Mutations in an antibody Fv designed against a peptidyl-tRNA hydrolase

Target, peptidyl-tRNA hydrolase from Nosematidae: MKIVQYVFLRNDLKKFSKGALVAQACHSCVKAIEKFKNNVDTINYLKQIDDMHKVVLKIKQQDISDICEYFENNKIDYVTWVEQPENMITALSTRPYTEDTLHEHIEFIKKYKLF

Starting Fv, numbered sequentially along each chain: VH: QVQLTESGPGLVAPSQSLSITCTVSGFPLSKYFFHWVRQPPGKGLEWLVVIGRDGDADYNSALKSRLSISKDNSKSQVFLKMNSLQTDDTAMYYCARGLFMDYWGQGTTLTVSS VL: DIELTQSPATLSVTPGDSVSLSCRASQSVDIDLHWYQQKSHESPRLLIKYASTLLSGIPSRFSGSGSGTDFTLSINSVETEDFGMYFCQQGDSDTSTFGGGTKLEIK

Structure prediction before any mutation:
Amino acid sequence: MKIVQYVFLRNDLKKFSKGALVAQACHSCVKAIEKFKNNVDTINYLKQIDDMHKVVLKIKQQDISDICEYFENNKIDYVTWVEQPENMITALSTRPYTEDTLHEHIEFIKKYKLF
Amino acid sequence: QVQLTESGPGLVAPSQSLSITCTVSGFPLSKYFFHWVRQPPGKGLEWLVVIGRDGDADYNSALKSRLSISKDNSKSQVFLKMNSLQTDDTAMYYCARGLFMDYWGQGTTLTVSS
Amino acid sequence: DIELTQSPATLSVTPGDSVSLSCRASQSVDIDLHWYQQKSHESPRLLIKYASTLLSGIPSRFSGSGSGTDFTLSINSVETEDFGMYFCQQGDSDTSTFGGGTKLEIK
Repeated sequence: MKIVQYVFLRNDLKKFSKGALVAQACHSCVKAIEKFKNNVDTINYLKQIDDMHKVVLKIKQQDISDICEYFENNKIDYVTWVEQPENMITALSTRPYTEDTLHEHIEFIKKYKLF
Repeated sequence: QVQLTESGPGLVAPSQSLSITCTVSGFPLSKYFFHWVRQPPGKGLEWLVVIGRDGDADYNSALKSRLSISKDNSKSQVFLKMNSLQTDDTAMYYCARGLFMDYWGQGTTLTVSS
Repeated sequence: DIELTQSPATLSVTPGDSVSLSCRASQSVDIDLHWYQQKSHESPRLLIKYASTLLSGIPSRFSGSGSGTDFTLSINSVETEDFGMYFCQQGDSDTSTFGGGTKLEIK
């Protein structure tokens, strides 16, 4: 059973270096794993650590409220990464999910293009 | 207490080089973006350059061949160098902290004159 | 390079008037447009980021709107401390630019 973590990474941070931008995605992924560490999908995801899957999607600042609202309304577990000192969201990550669990939400997620 | 203080030579002859220092205190330099912005007398603001937290820089395209930025995190200093000065480089020079320039120094005046 | 055009160049008002300052970009900057105030003999101060987000400590009579190419800074009931220069700035491209400014002055 394939377990996937979805990452929504801003691509409108043009002054960020490639390394700094990649670090944002890493921060959000780790935060999601820690917050949801007791969820069975997270546990199974980490048991298959050499086969873990992520999908990284492009977002802009203006997309963040729509994504957060959708995930809250549909009880989808996620975190935001707030970068300091700018105090702005740079990335969002779901916890790991089996593909079946997110089946109903794939059309929403696919609104955002692959990074 | 957040402070940014620009210091520079004040008066420079044409064709010479400018070196300006921004000295900061009250926060760690290494965590912030920094900009240099200038303002000719009686005119508007002109953005010159930004340096990121990891040292990457982006320059005003018209001035890129004459500008360089660097910093020393241990000394809490950001440096601007500008070569081949002309009289139209006469301006107030500001440093500004952060991606959104939320704190500015008081500026230092450069006059380029014979 | 993205040009920002501010209009009017000068706006003469009486305290208590409400005003709008325009900034137009030569190409879309989405919402990556920021507003600064500069009073006489002072450094610029950031008022608004991302077109409409007021910074902490900025009076609520200031507001910003717009996206894409057309942006507006509004001041409801101008106070005497509001006179000075106002600049827009596009901030998230590889390069950055400021508009030419609008001078807000007492009538």

All structures and changes in binding were computed, and none was measured.

Round 1. Heavy-chain F33H was combined with light-chain G91K. F33, in CDR-H1, had lain against target loop residues K15 and F16, and G91 had grazed K15. Predicted affinity decreased sharply. The variant could not be placed reliably on the target, perhaps because histidine offered a poorer nonpolar surface or because the new lysine crowded and repelled K15.

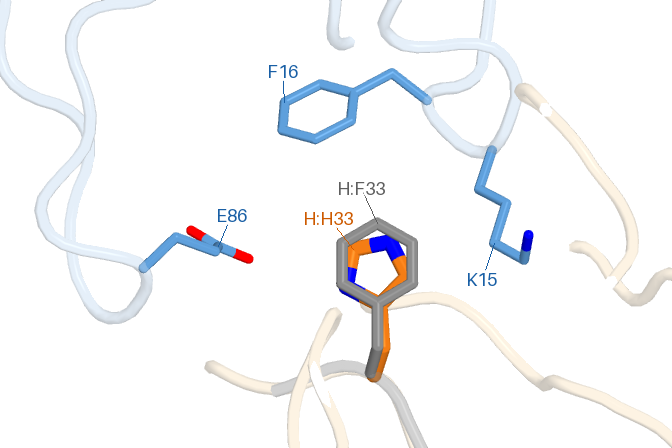
Heavy-chain F33H, overlaid on the earlier pose near target K15, F16 and E86, with the old side chain gray, the new one orange and target residues blue. The close-ups each come from a single predicted structure, whose polar contacts are dashed; the text counts only contacts that most of the models share.

Round 2. Light-chain D94T/S96D changed CDR-L3, where D94 had only brushed target K14 and S96 target K15. The pair was predicted to improve binding and was carried forward. D96 formed a salt bridge with K15, T94 remained peripheral, and light-chain D92 gained a salt bridge and a backbone hydrogen bond with K14. Better placement of negative charge beside the lysines probably helped.

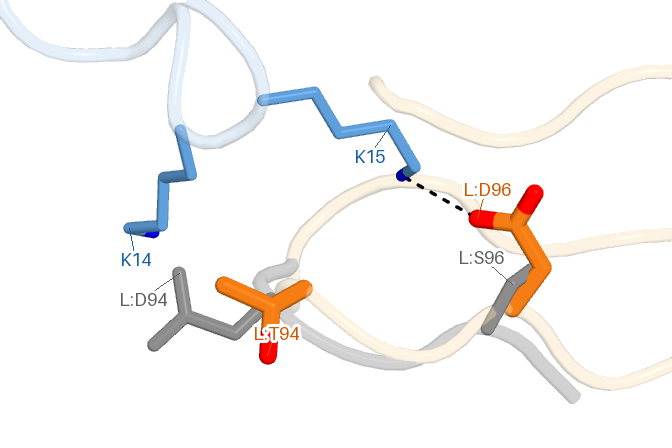
Light-chain D94T/S96D beside target K14 and K15.

Round 3. Heavy-chain R53W replaced a CDR-H2 arginine that had touched target F16 and formed salt bridges with E83 and E86, while light-chain I31V shortened a residue resting against target Q61 and Q62. Predicted binding was essentially unchanged, and neither mutation was kept. W53 met target A20 instead, V31 retained its contacts, and heavy-chain D54 lost its hydrogen bond to target S17. New hydrogen bonds from light-chain K49 to the backbone of target E86 and N87 may have helped offset the losses.

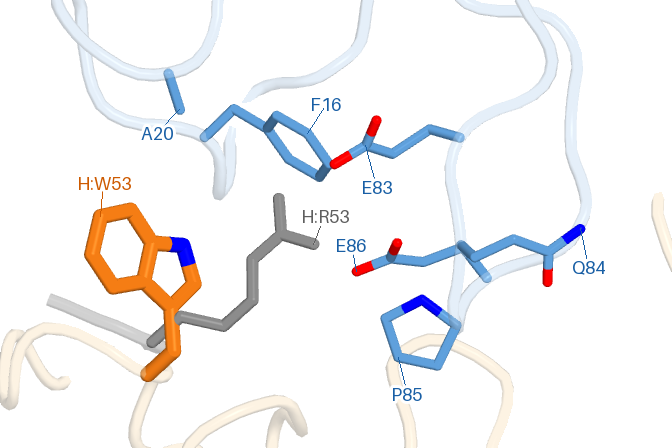
Heavy-chain R53W among target F16, A20, E83 and E86.

Round 4. In heavy-chain D54N/L99V, the original aspartate had hydrogen-bonded to target S17, and the CDR-H3 leucine had contacted target K15, E86 and M88. The variant came out far behind in the prediction. With no dependable model of the complex, the cause was uncertain, although valine may have been too short to span the leucine's site.

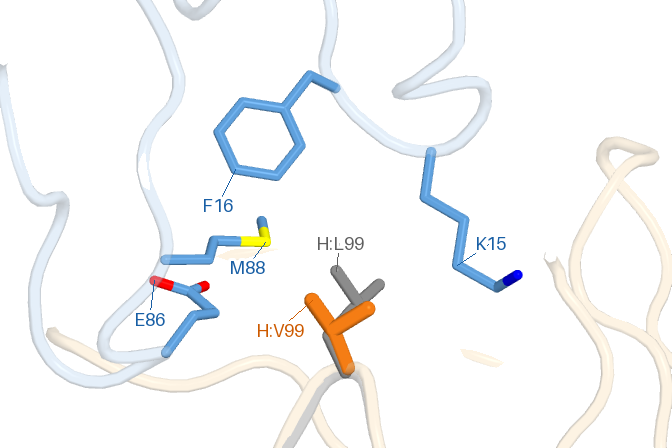
Heavy-chain L99V with target K15, F16, E86 and M88.

Round 5. Heavy-chain L99I/F100N altered the same leucine and its neighbor F100, which had rested on target M88. Predicted binding was reduced. I99 touched K15, F16 and E86 but not M88, N100 found no stable partner, and light-chain Y50 lost its hydrogen bond to target R10. Removing nonpolar cover from the methionine was a plausible cost.

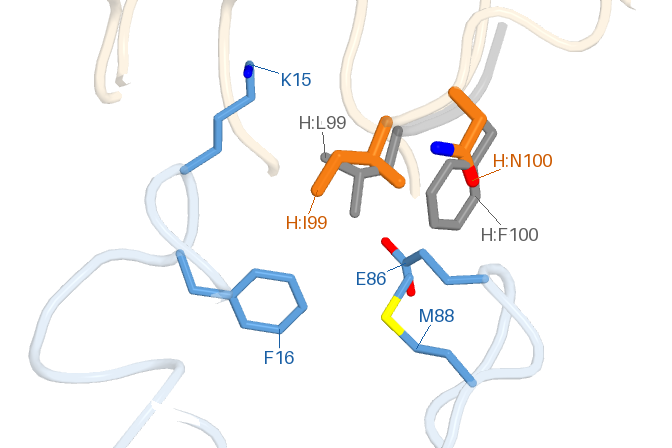
Heavy-chain L99I/F100N near target K15, F16, E86 and M88.

Round 6. Light-chain I31T/K49R changed the CDR-L1 isoleucine lying against target helix residues Q61 and Q62, and a framework lysine that had only skimmed target E86. Predicted affinity increased, and this became the best design so far. T31 hydrogen-bonded to both glutamines, R49 hydrogen-bonded to the backbone of E86 and N87, and heavy-chain F100 gained contact with E86. A hydroxyl suits glutamine amides, and arginine's long side chain can donate to backbone carbonyls, so either mutation could have contributed.

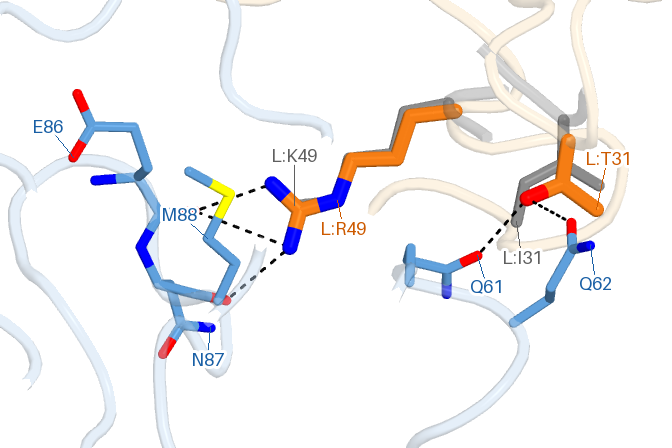
Light-chain I31T/K49R with target Q61, Q62, E86 and N87.

Round 7. Heavy-chain F100L was paired with light-chain S93A. The phenylalanine had covered target E86 and M88, and the serine's backbone had hydrogen-bonded to target K15. Together they were predicted to impair binding. A93 preserved the backbone bond, whereas L100 reached only M88, suggesting that the broader ring had filled this site better.

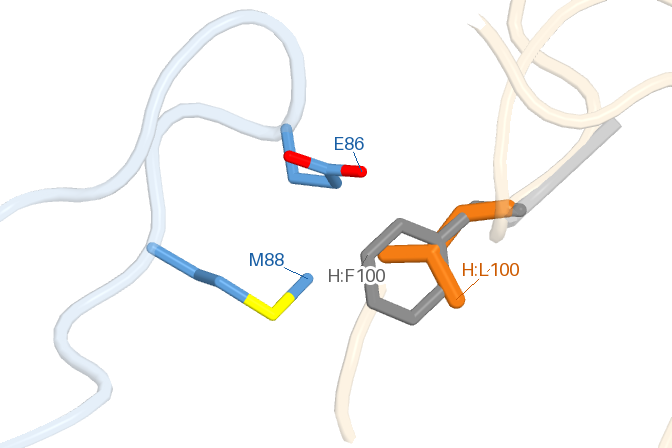
Heavy-chain F100L next to target E86 and M88.

Round 8. Heavy-chain D58F and light-chain D92G each removed an aspartate. D58, in CDR-H2, had made only marginal contact with target K15, and D92 had formed a backbone hydrogen bond with target K14. This variant came out ahead in the prediction, and both mutations were retained. F58 settled against K15, while G92 merely grazed K14. The ring probably gained more by covering the lysine's hydrocarbon stem than was lost at K14, although the mutations were not tested separately.

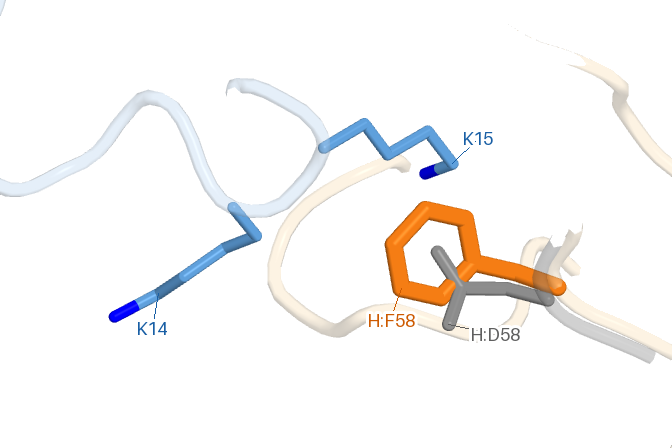
Heavy-chain D58F beside target K14 and K15.

Round 9. Heavy-chain R53M/F100Y changed the arginine paired with target E83 and E86 and the ring covering E86 and M88. Predicted affinity decreased. M53 scarcely reached E86, and Y100 hydrogen-bonded to the E86 backbone but left M88. Light-chain Y50 moved from target R10 and Q61 to M88. Because the arginine's salt bridges had been lost without net penalty in round 3, this rearrangement may have mattered as much as the missing charge.

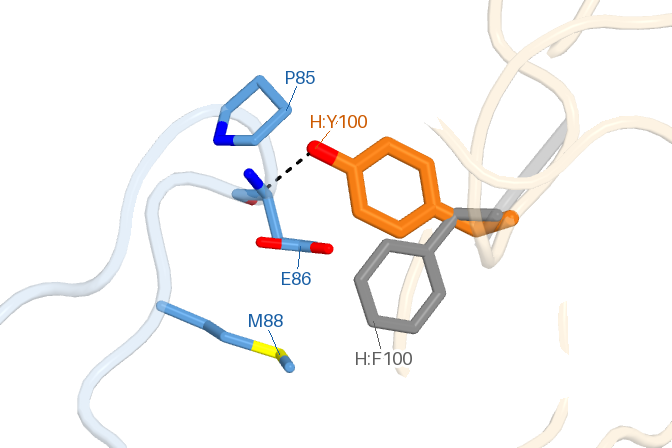
Heavy-chain F100Y near target P85, E86 and M88.

Round 10. Light-chain T31I/D96P restored the original isoleucine and put proline into CDR-L3. T31 had hydrogen-bonded to target Q61 and touched Q62, and D96 had formed a salt bridge with target K15. Predicted binding was greatly reduced. I31 touched the glutamines without hydrogen bonding, P96 hardly met K15, and light-chain S93 lost its backbone bond to K15. Besides removing polar interactions, the pair may have distorted the loop through proline's rigid backbone.

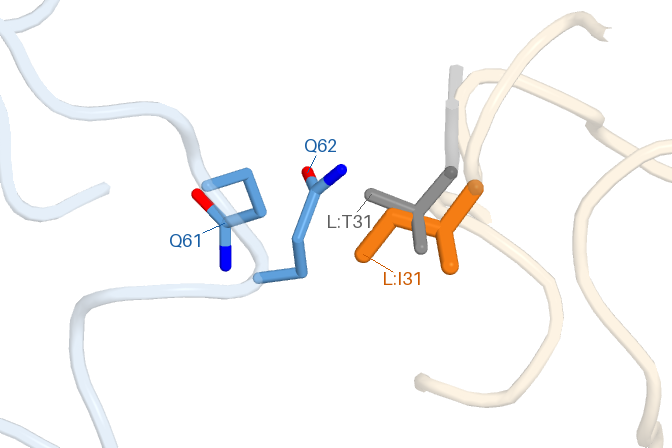
Light-chain T31I against target Q61 and Q62.

Round 11. Heavy-chain L99Y enlarged the residue lying against target K15 and E86, and light-chain D96G removed the side chain that had paired with K15. The variant fell behind the best design so far in the prediction. Y99 added contacts with target L13 and F16 and a hydrogen bond to the K14 backbone, but G96 made no lasting contact. The wider reach of tyrosine apparently did not make up for depriving K15 of its polar partner.

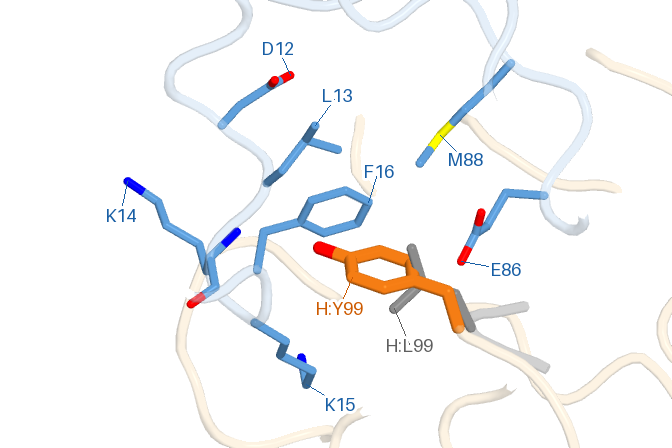
Heavy-chain L99Y among target L13, K14, K15, F16 and E86.

Round 12. Heavy-chain F58Y added a hydroxyl to the ring on target K15, and light-chain R49M replaced the arginine that had bonded to the backbone of target E86 and N87. These mutations were predicted to impair binding. Y58 stayed against K15, but M49 had no persistent contact with the target. The methionine side chain cannot donate hydrogen bonds, making it the likelier cause.

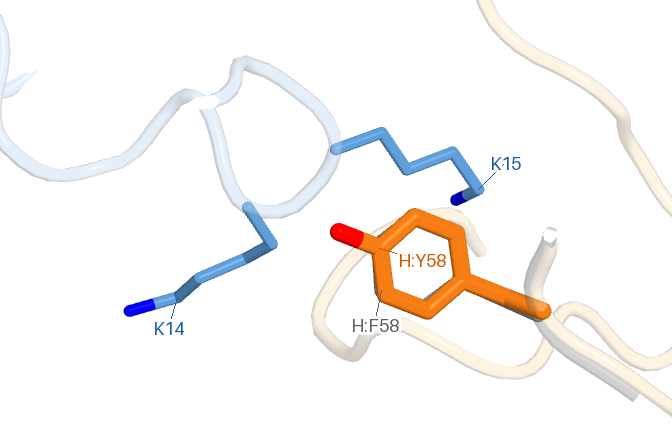
Heavy-chain F58Y with target K14 and K15.

Round 13. Heavy-chain F33Q/L99V changed two residues flanking target K15, of which F33 had also touched target F16 and L99 target E86. There was a large decrease in predicted affinity. Q33 only brushed K15, V99 kept just E86, and both the heavy-chain F100 contact with E86 and the light-chain S93 bond to K15 disappeared. Stripping the nonpolar surroundings from K15 probably loosened the neighboring interface too.

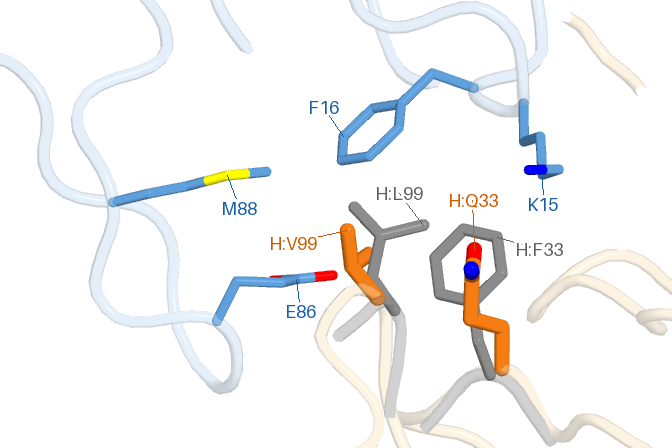
Heavy-chain F33Q/L99V around target K15, F16, E86 and M88.

Round 14. Heavy-chain F58Y was next combined with light-chain D96N. F58 had lain along target K15, and D96 had formed a salt bridge with it. The variant came out about level in the prediction and was not adopted. Y58 maintained the ring contact, N96 hydrogen-bonded to K15, and the backbone of light-chain G91 gained a bond to it. Neutral hydrogen-bond acceptors thus seemed able to stand in for the charge, and tyrosine appeared tolerable at position 58.

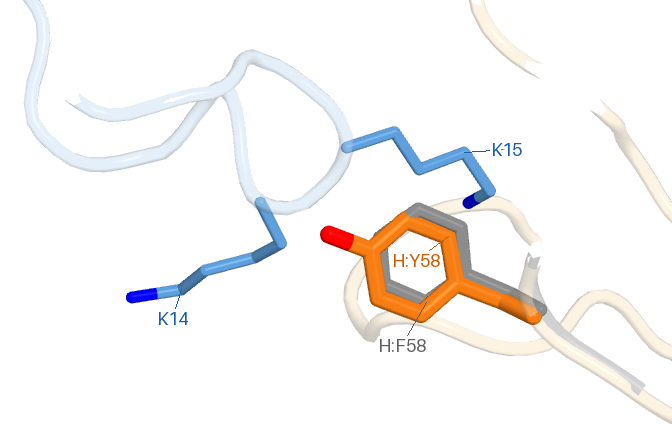
Heavy-chain F58Y alongside target K14 and K15.

Round 15. Heavy-chain F58W enlarged the ring on target K15, while light-chain D30R reversed the charge of a CDR-L1 residue that had formed a salt bridge with target K60. Predicted binding was reduced. W58 still met K15, although heavy-chain L99 no longer did. R30 touched K60 without the salt bridge and lay close to target K14. Repulsion from these lysines was a likely cost, but the bulk of tryptophan could also have contributed.

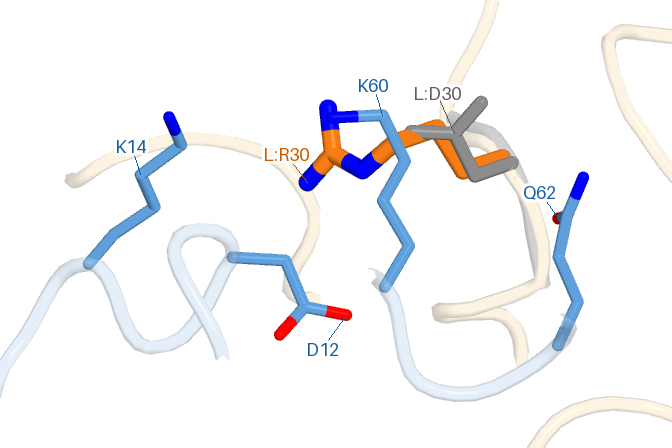
Light-chain D30R near target D12, K14, K60 and Q62.

Round 16. Heavy-chain F58D/L99I returned position 58 to aspartate and exchanged leucine for its isomer. Both old residues had contacted target K15, and L99 had also touched E86. The prediction placed this variant behind the best design so far. D58 did not engage the target steadily, and I99 lay against target F16 and E86 instead of K15. The lysine again seemed to need nonpolar cover, which an extra acid nearby did not replace.

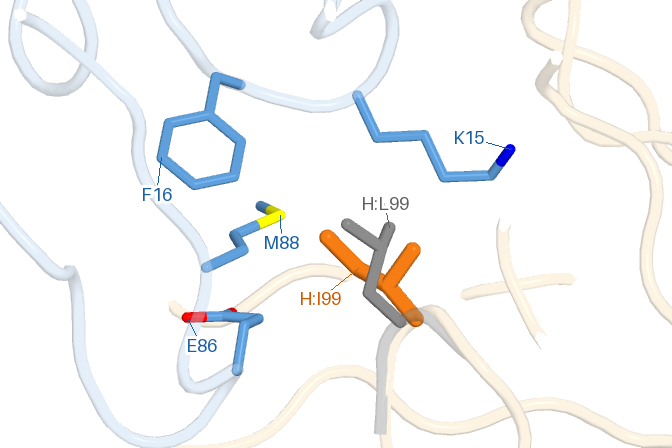
Heavy-chain L99I with target K15, F16, E86 and M88.

Round 17. Heavy-chain Y32Q changed a CDR-H1 ring resting on target P85, and light-chain R49H changed the hydrogen-bond donor to the backbone of target E86 and N87. Predicted affinity decreased. Q32 still touched P85, but H49 made no stable contact, and heavy-chain F100 lost E86. Histidine was probably too short to reach the backbone, although glutamine may also have fitted the proline less well.

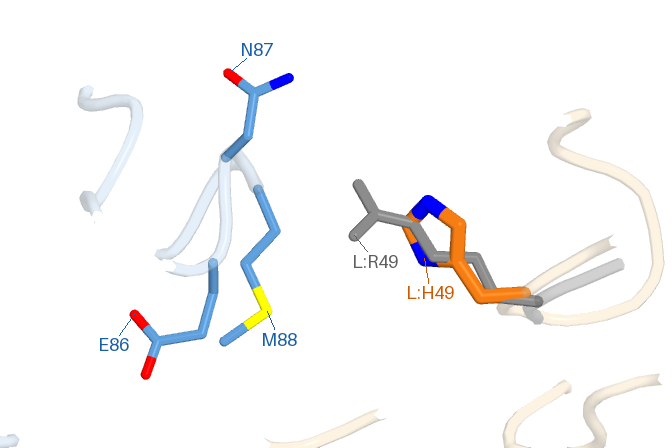
Light-chain R49H near target E86, N87 and M88.

Round 18. Heavy-chain F33E/R53Y replaced the ring against target K15 and F16 and the arginine paired with target E83 and E86. The pair was predicted to impair binding severely. No reliable binding arrangement emerged, so contacts could not explain the result. An aromatic at position 53 had been tolerated in round 3, which cast more suspicion on placing glutamate in the nonpolar site of F33.

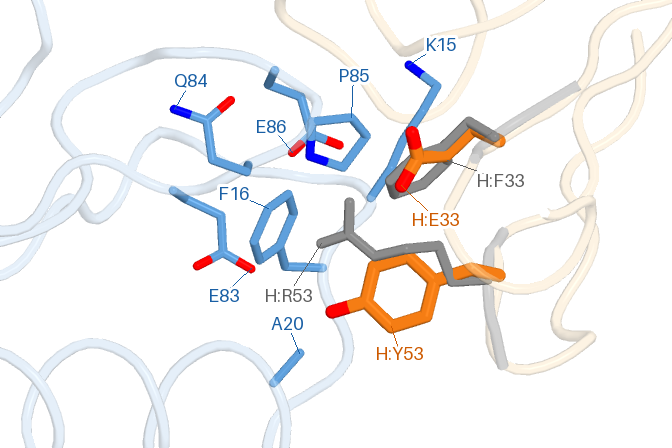
Heavy-chain F33E/R53Y, overlaid on the earlier pose near target K15, F16, E83 and E86.

The best design overall was that of round 8, carrying heavy-chain D58F and light-chain I31T/K49R/D92G/D94T/S96D. Its predicted binding was greatly improved over the start, and its interface was modelled with confidence.

Final Fv: VH: QVQLTESGPGLVAPSQSLSITCTVSGFPLSKYFFHWVRQPPGKGLEWLVVIGRDGDAFYNSALKSRLSISKDNSKSQVFLKMNSLQTDDTAMYYCARGLFMDYWGQGTTLTVSS VL: DIELTQSPATLSVTPGDSVSLSCRASQSVDTDLHWYQQKSHESPRLLIRYASTLLSGIPSRFSGSGSGTDFTLSINSVETEDFGMYFCQQGGSTTDTFGGGTKLEIK

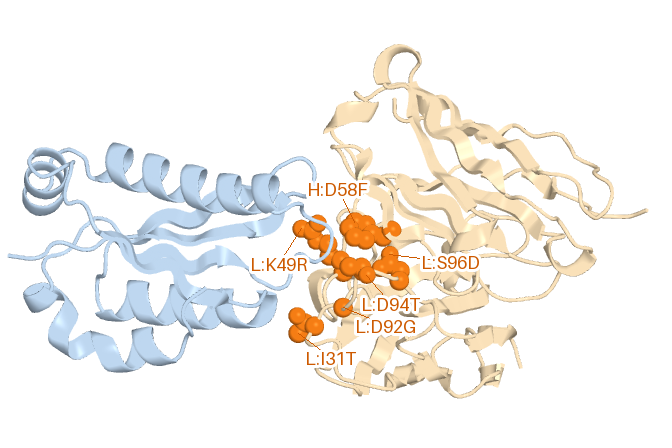
The final complex, with the target pale blue, the binder pale orange and side chains that differ from the start shown as orange spheres.

Because mutations came in pairs, preferences at individual positions remain inferences. Above all, the predictions favored enclosing target K15. Heavy-chain F33, V50, L99 and an aromatic at 58 supplied nonpolar cover, while the light-chain S93 backbone and an aspartate or asparagine at light-chain 96 supplied polar partners.

Around target E86, N87 and M88, they favored phenylalanine at heavy-chain 100 and a long hydrogen-bond donor, arginine, at light-chain 49. Toward target K60 and Q61, they favored an acid at light-chain 30 and a small hydroxyl-bearing residue at light-chain 31. Heavy-chain Y32 on P85, heavy-chain D54 at S17 and light-chain Y50 at R10 completed the interface, along with heavy-chain R53, whose salt bridges to E83 and E86 appeared replaceable in one setting.

The predictions most strongly disfavored variants with a polar or charged residue at heavy-chain 33, valine at heavy-chain 99 or proline at light-chain 96. They also argued against other replacements of heavy-chain L99 and F100, leaving K15 without a polar partner at light-chain 96, and adding positive charge near target K14, K15 and K60.